Student: An arginine sits on a strand of our target, beside a helix that faces the binder. The target is the mitochondrial ribosomal protein bS6m from Jaculus jaculus: MPRYELALLLKAMQRPETVAALKRTVEALLDRGAIVRNLESLGERTLPYKISAHSQKHRRAGYFLVDFYAPTTMVDSILDHLSRDTDVVRPTVVKHPLTQEVKECDGIVPVPLQEKLYSTKRSKK

The starting binder is a nanobody, numbered sequentially along its chain: QVQLVESGGGLVQAGGSLRLSCAASGATSSLYGMTWFRQAPGKEREFVAAVWFEDGSTTYLPSVKGRFTISRDNAKNTVYLQMSSLKPEDTAVYYCGGGEGFTFLGPNSVDYWGQGTQVTVSS

Folding the sequences together gives this model.
Amino acid sequence: MPRYELALLLKAMQRPETVAALKRTVEALLDRGAIVRNLESLGERTLPYKISAHSQKHRRAGYFLVDFYAPTTMVDSILDHLSRDTDVVRPTVVKHPLTQEVKECDGIVPVPLQEKLYSTKRSKK
Amino acid sequence: QVQLVESGGGLVQAGGSLRLSCAASGATSSLYGMTWFRQAPGKEREFVAAVWFEDGSTTYLPSVKGRFTISRDNAKNTVYLQMSSLKPEDTAVYYCGGGEGFTFLGPNSVDYWGQGTQVTVSS
């Protein structure tokens, strides 16, 4: 199974709500056959621009990194599930940085607008 | 620092039950949660079940859901794994792990490990 990194932006919430959202995220990964290697909090950060998600604009988000193995066929399902979670501002999955070219160590920088890597987008209109 | 000690492993026939214990000592108030992992010979250590100390909720590996129950006794600083309907594929060394952040869920991210307890399920 390939190794991935999930960059997960959660809306700014109190600890109980953040824990609940992380629990749902871990369950979604496990249900799809993923093996979680690492979960790291990079803290709450101000985004370089407001991100619209679930009918709200977000200027701040909690930033989490999840290092995991998963079947390649399940990555889109993982992203689709996370995109439907109203507490998730943006999920992004890339191949793990230690095994691919990566955008330098600025991985704590907010996700670029409309990144296509491992997106849940199936087809253009 | 936190020390973790597992116990309760052993040999059991398929369909049987075991209860594993993980006793925590030291600076245990710093833990965000505790997780049971297992490692079969020649395989990577894998997640089995976790308890989240914030709200007491639990997360299970799908293949053990309904058969295994993780629980916590705060008074004894002990986490249990009640295993029932055991299968030969459950044979492994079981480890408990703990983390001072949300890191307690992955075998490469936990801060503290026990030494492991062997569970063997014979057919």

Tutor: That is target Arg37, and the binder's CDR3 loop hydrogen-bonds to it, backbone to backbone. CDR2 lies against the helix, from target Val19 to Glu27. All structures and binding effects here are computed estimates that would need testing at the bench. Each variant is built on and compared with the reference, our best design so far.

Student: Binder Gly106 only grazes target Val36, Arg37 and Asn38. After G106I, does predicted binding go down?

Tutor: Yes, steeply, and no reliable pose emerges. A branched side chain may fit poorly so near the strand.

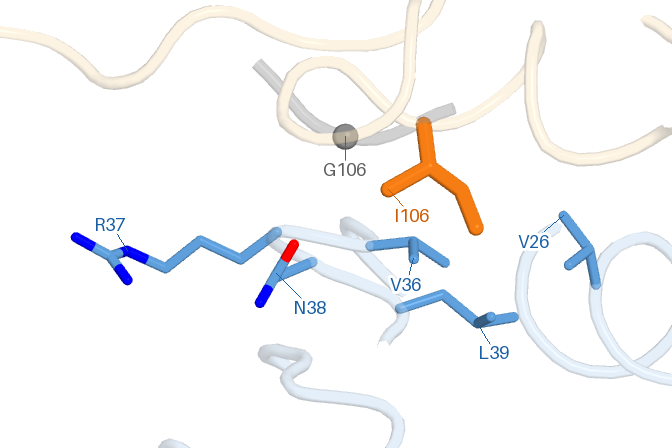
G106I beside target Val36, Arg37 and Asn38, with the old side chain gray, the new one orange and target residues blue. These views use one predicted model apiece and draw its polar contacts as dashes; only those that persist from model to model count as bonds in the text.

Student: Binder Ser109 hydrogen-bonds to target Asn38 and rests against it. Does S109R weaken or strengthen binding?

Tutor: It is predicted to weaken it greatly, leaving the pose uncertain. Long, charged arginine probably cannot reproduce serine's short-range hydrogen bond.

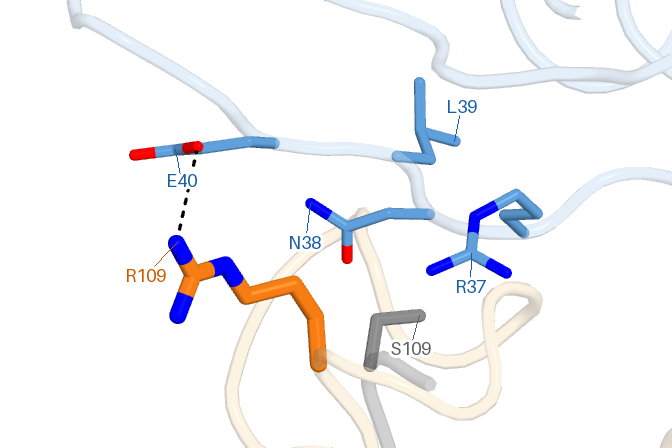
S109R with target Arg37, Asn38, Leu39 and Glu40.

Student: Binder Glu54 forms a salt bridge with target Arg15 and touches Val19, while binder Leu105 skims target Val26 and Leu39, and Gly106 skims the strand. True or false: E54D, L105F and G106F together make a weaker binder.

Tutor: False; predicted binding barely shifts, so the reference stays. Binder Phe105 packs against target Val26, and Phe106 spreads over Val26, Val66 and the strand from Val36 to Leu39. CDR2 gains polar bonds to target Lys23 and Glu27, but loses the Arg15 salt bridge and its hold on Val19. Gains and losses may cancel.

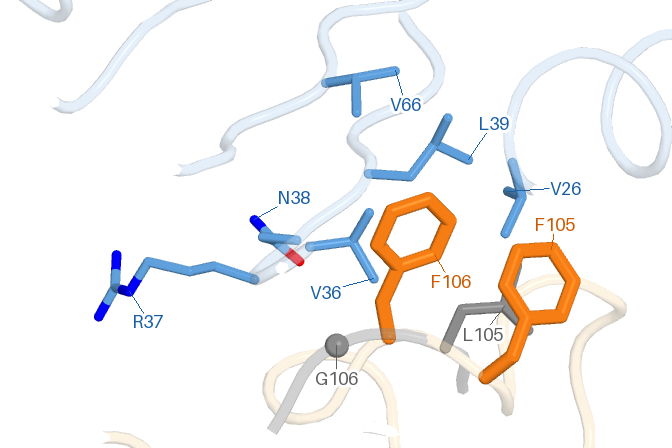
G106F and L105F with target Val26, Val36 to Leu39, and Val66.

Student: Binder Ser57 touches target Lys23. Binder Pro107 and Asn108 lie against target Arg37, with Asn108 making the backbone bond. Does binding drop with S57A, P107G and N108S?

Tutor: Yes, the prediction is far worse, with no trustworthy pose. Glycine in place of proline may loosen the loop, but no swap is isolated here.

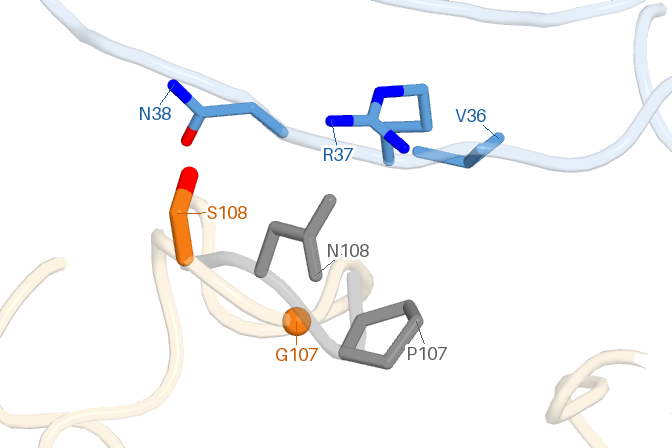
N108S and P107G laid onto the earlier pose, near target Val36, Arg37 and Asn38.

Student: Binder Trp52 covers target Val19, Leu22 and Lys23. Which way does W52G move binding?

Tutor: Sharply down in the prediction, and the pose is unresolved. Glycine offers nothing to replace the broad ring, which likely shields this greasy stretch of helix.

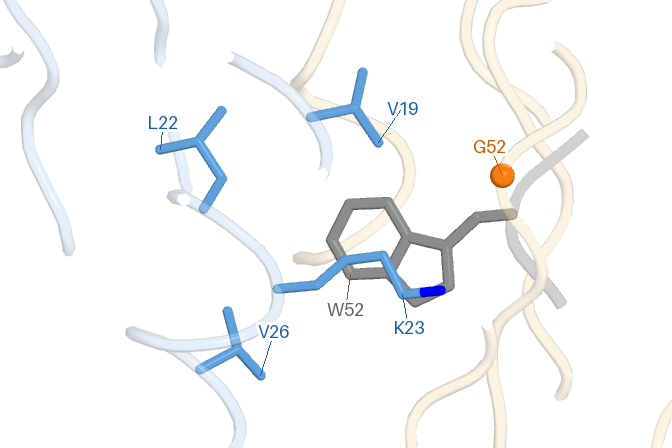
W52G facing target Val19, Leu22, Lys23 and Val26.

Student: Back to binder Asn108, with its backbone bond and packing at target Arg37. True or false: N108Y weakens binding.

Tutor: False; predicted binding becomes much stronger, and this is the new reference. Tyr108 keeps the backbone bond and lies against both target Arg37 and Asn38. Binder Thr103 now packs against target Leu39 and bonds to its backbone, while binder Pro62 reaches target Asp31. The ring may help seat the whole loop along the strand.

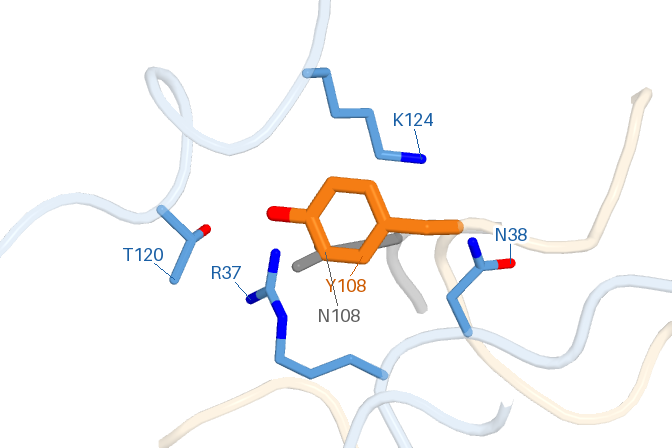
N108Y with target Arg37, Asn38, Thr120 and Lys124.

Student: Binder Gly106 grazes the strand, Pro107 touches target Arg37, and Tyr108 covers Arg37 and Asn38. Do G106F, P107V and Y108S lower binding?

Tutor: Yes, heavily, in a prediction with no dependable pose. Phenylalanine at 106 is tolerated in the earlier combination, so losing the proline or tyrosine may matter more.

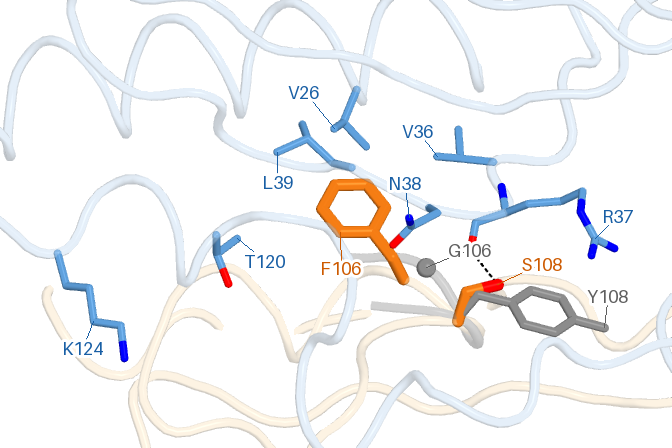
G106F and Y108S near target Val26 and Val36 to Leu39.

Student: Binder Thr59 touches target Glu27, and binder Ser109 now bonds to target Asn38 and the Leu39 backbone. Is binding weaker or stronger with T59N and S109G?

Tutor: Far weaker, as modelled, and the placement is doubtful. Glycine lacks serine's hydroxyl, a plausible cause, though T59N could contribute.

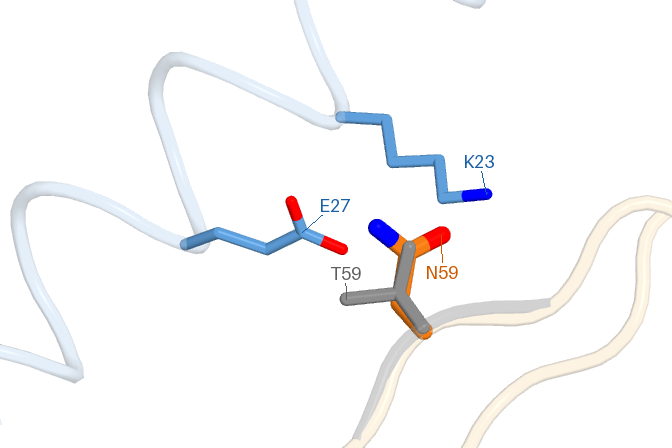
T59N laid onto the earlier pose, beside target Lys23 and Glu27.

Student: Binder Trp52 rests on target Val19 and Lys23, while Gly106 and Tyr108 line the strand around target Arg37. True or false: W52G, G106N and Y108W reduce binding.

Tutor: True; expected binding falls a long way, without a credible pose. W52G alone is damaging in the starting design, so we learn little about the other swaps.

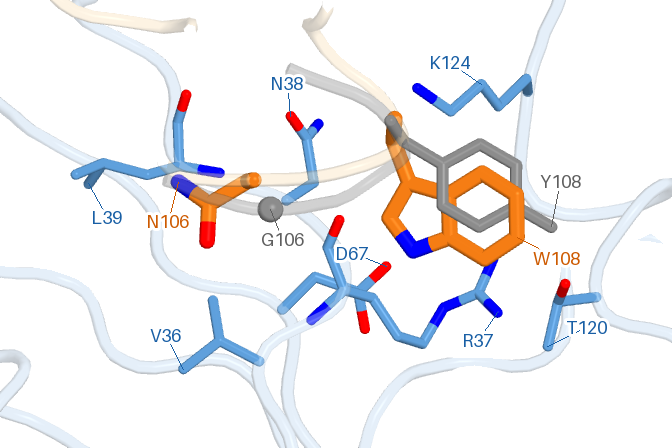
Y108W and G106N laid onto the earlier pose, near target Val36 to Leu39 and Asp67.

Student: Binder Phe102 contacts target Val19, Leu22, Ser41 and Phe64. Binder Leu105 sits on target Val26 and Leu39, and Tyr108 on Arg37 and Asn38. Does binding decline after F102A, L105F and Y108S?

Tutor: Yes, by a large predicted margin. Binder Ala102 hardly reaches target Val19 and Leu22, and Phe105 only brushes Lys23 and Leu39. Binder Ser108 bonds to target Asn38, but the backbone bonds from 108 to Arg37 and from Thr103 to Leu39 disappear. New contacts, including a salt bridge from binder Glu44 to target Arg37, apparently cannot offset these losses.

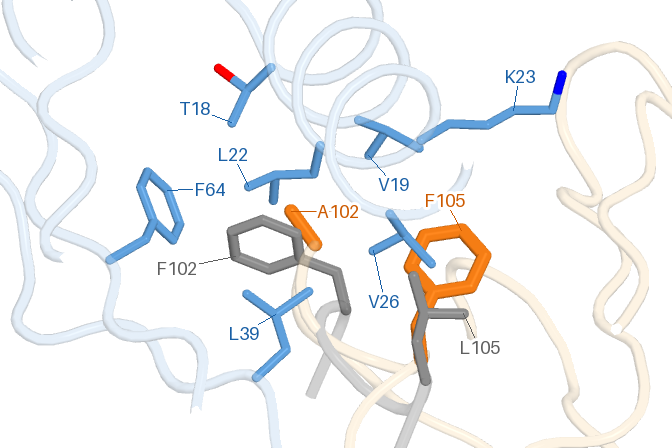
F102A and L105F with target Val19, Leu22, Lys23, Val26, Leu39 and Phe64.

Student: With Tyr108 in place, binder Gly106 still just skims target Val36 to Asn38. Does G106I weaken or strengthen this reference?

Tutor: It greatly weakens predicted binding, again with no settled pose. Isoleucine seems to suit this position in neither background.

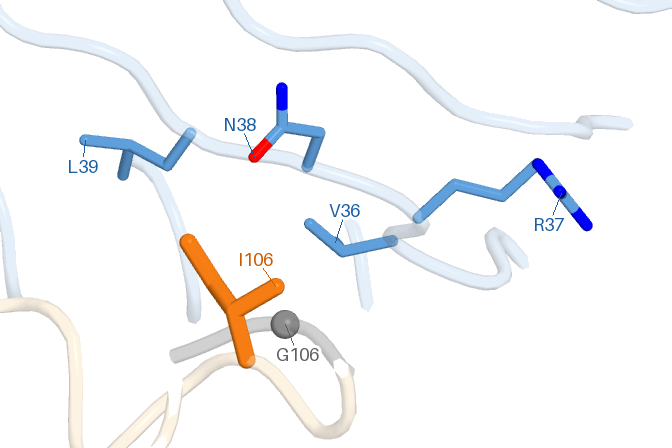
G106I beside target Val36, Arg37, Asn38 and Leu39.

Student: True or false: G106Y, at that same lightly touching glycine, makes a weaker binder.

Tutor: True, much weaker by prediction, and its position is unclear. Glycine may permit a loop shape that larger residues disturb. Size cannot be the whole story, since phenylalanine fits when accompanied by E54D and L105F.

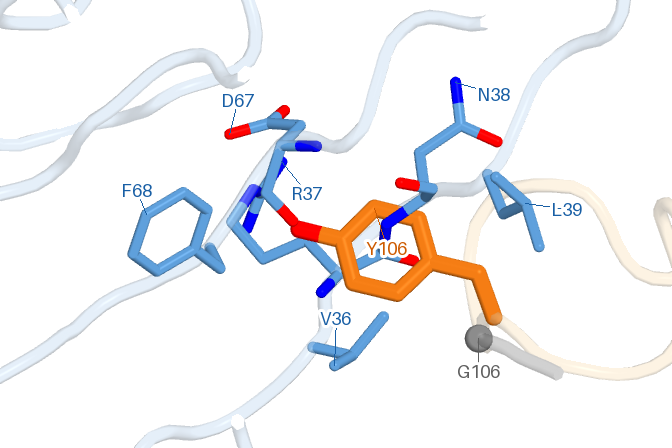
G106Y laid onto the earlier pose, near target Val36 to Leu39, Asp67 and Phe68.

Student: Binder Pro107 leans on target Arg37. Does P107A bring binding down?

Tutor: Yes, the computed drop is large, with no convincing pose. Proline's ring restricts the backbone and probably positions the next residue for its bond to target Arg37.

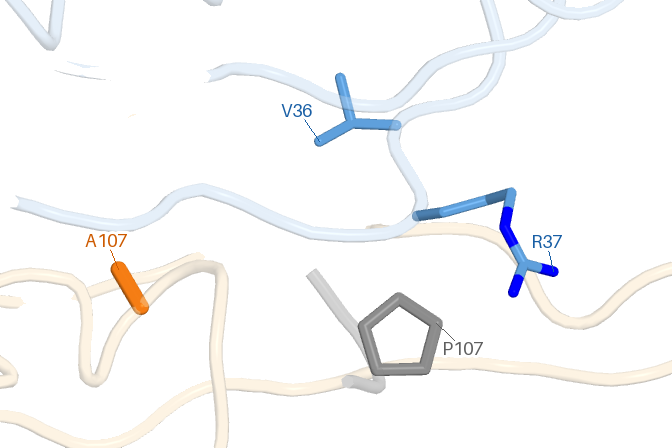
P107A laid onto the earlier pose, beside target Val36 and Arg37.

Student: Binder Tyr32 brushes target Arg15, and Pro107 meets Arg37. Binder Thr103 bonds to the target's Leu39 backbone and touches Leu39 and Phe64. Do Y32P, T103S and P107V help or hurt?

Tutor: They hurt predicted binding badly, and the pose is indeterminate. Losing Pro107 could suffice, so the other swaps cannot be judged separately.

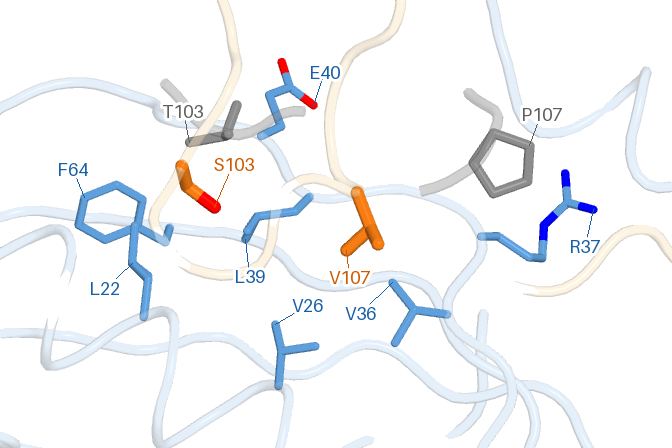
T103S and P107V near target Val36, Arg37, Leu39 and Phe64.

Student: Binder Phe102 sits among target Val19, Leu22, Ser41 and Phe64, with Leu105 on Val26 and Leu39. True or false: F102Y and L105Y weaken binding.

Tutor: False; the model favors this variant, which becomes the reference. Binder Tyr102 keeps target Val19, Leu22 and Phe64, gives up Ser41, and extends to Arg15 and Thr18. Binder Tyr105 retains leucine's partners. A ring with a polar tip may suit the patch's polar rim, though the swaps share the credit.

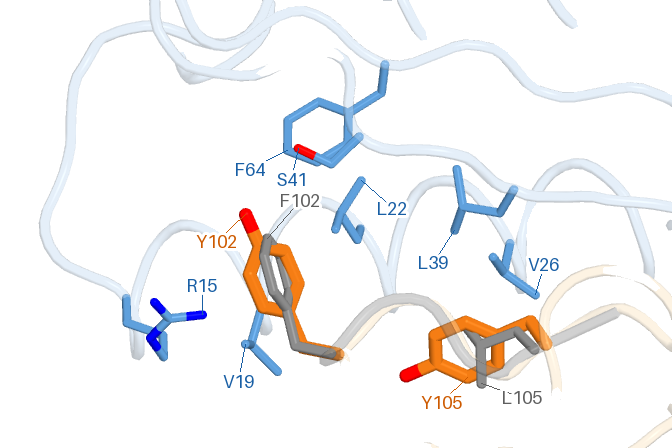
F102Y and L105Y with target Arg15, Val19, Leu22, Val26, Leu39 and Phe64.

Student: Binder Thr59 touches target Glu27, Tyr105 touches Val26 and Leu39, and Tyr108 lies along Arg37 and Asn38. Does binding fall with T59L, Y105V and Y108N?

Tutor: No, it is predicted to rise, and all these swaps carry into the new reference. Binder Leu59 spans target Val26, Glu27 and Leu30, and binder Lys65 gains a salt bridge to Glu27. Binder Val105 keeps the same partners, while Asn108 retains the backbone bond and touches target Asn38. Better coverage of the helix may explain the gain, but nothing isolates it. Tyrosine at 108 is evidently dispensable in this combination.

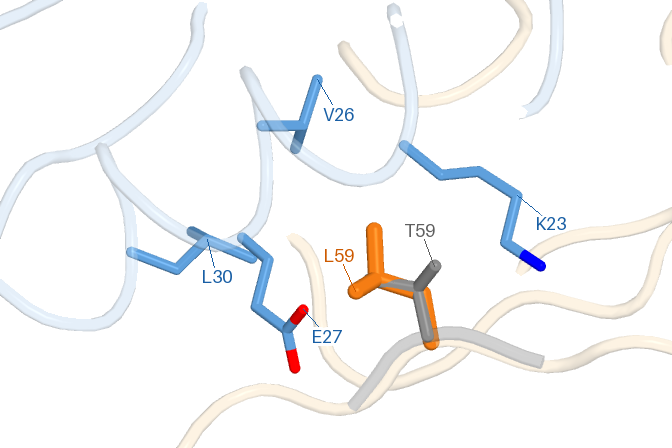
T59L against target Lys23, Val26, Glu27 and Leu30.

Student: Binder Leu59 now covers that helix patch, Gly106 skims the strand, and Ser109 bonds to target Asn38 and Leu39. Do L59F, G106A and S109E strengthen or weaken binding?

Tutor: They weaken it considerably in the model, and the binder shifts. Its Phe59 keeps leucine's partners and Ala106 meets target Leu39, but Glu109 loses serine's hydrogen bonds. Binder Tyr102 leaves target Thr18 and Phe64, and Asn108 replaces Thr103 in bonding to the Leu39 backbone. Losing the serine may unseat the loop, though the cause is not isolated.

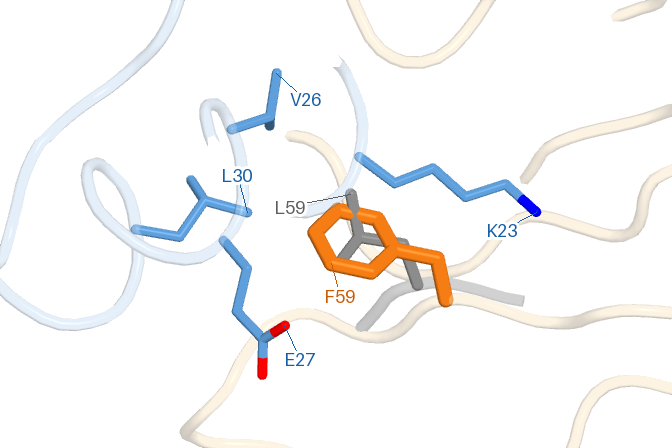
L59F with target Lys23, Val26, Glu27 and Leu30.

Student: Binder Trp52 lies on target Val19 and Lys23, Glu54 grazes Arg15, and Ser109 bonds to Asn38 and Leu39. True or false: W52D, E54R and S109H give weaker binding.

Tutor: True; it is predicted to be far weaker, with no reliable placement. Both the tryptophan and the serine are sensitive positions, and arginine near target Arg15 might add repulsion.

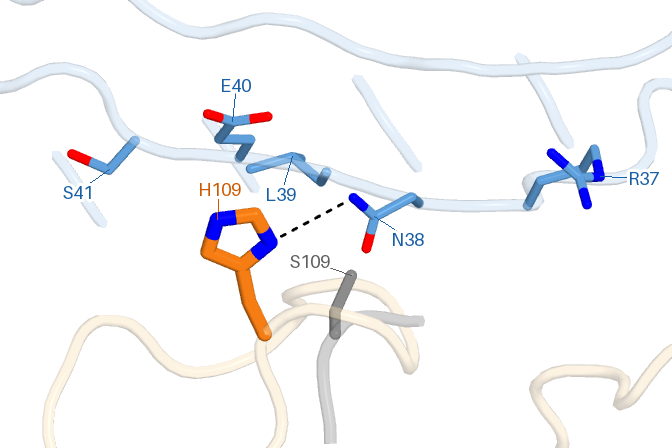
S109H beside target Arg37 to Ser41.

Student: Which design comes out best overall?

Tutor: The one carrying T59L, F102Y and L105V, with position 108 back to asparagine. Its predicted binding is far better than the start's, and its modelled interface is confident: QVQLVESGGGLVQAGGSLRLSCAASGATSSLYGMTWFRQAPGKEREFVAAVWFEDGSTLYLPSVKGRFTISRDNAKNTVYLQMSSLKPEDTAVYYCGGGEGYTFVGPNSVDYWGQGTQVTVSS

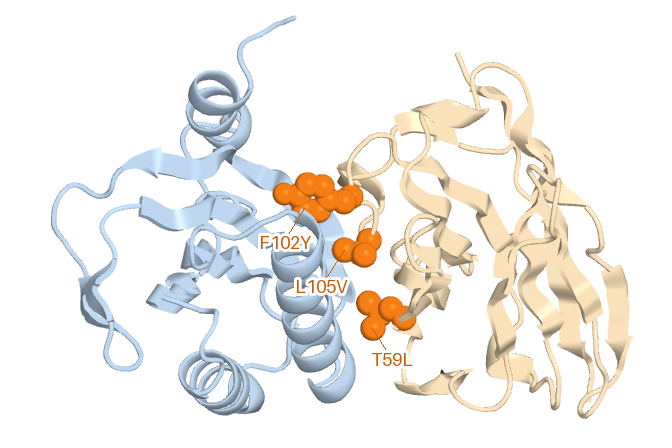
The whole final complex, target pale blue and binder pale orange, with side chains that differ from the start as orange spheres.

Student: So what does this target want from a binder?

Tutor: The predictions favor covering the helix with nonpolar side chains while hydrogen-bonding along the strand. On the helix, that means binder Trp52 over target Val19 and Lys23, and an aromatic ring at 102 over Val19, Leu22 and nearby Phe64. The best design adds binder Leu59 across target Val26, Glu27 and Leu30, with Lys65 pairing with Glu27. Binder position 105 meets target Val26 and Leu39 with leucine, tyrosine or valine.

Along the strand, they favor binder Pro107 against target Arg37, a backbone bond to that arginine from Asn108 or Tyr108, and the small hydroxyl-bearing Thr103 and Ser109 bonding to Leu39 and, for the serine, Asn38. Glycine is the safest choice at 106. The predictions argue against isoleucine or tyrosine there, against stripping the rings from 52 or 102, and against replacing Pro107 or Ser109.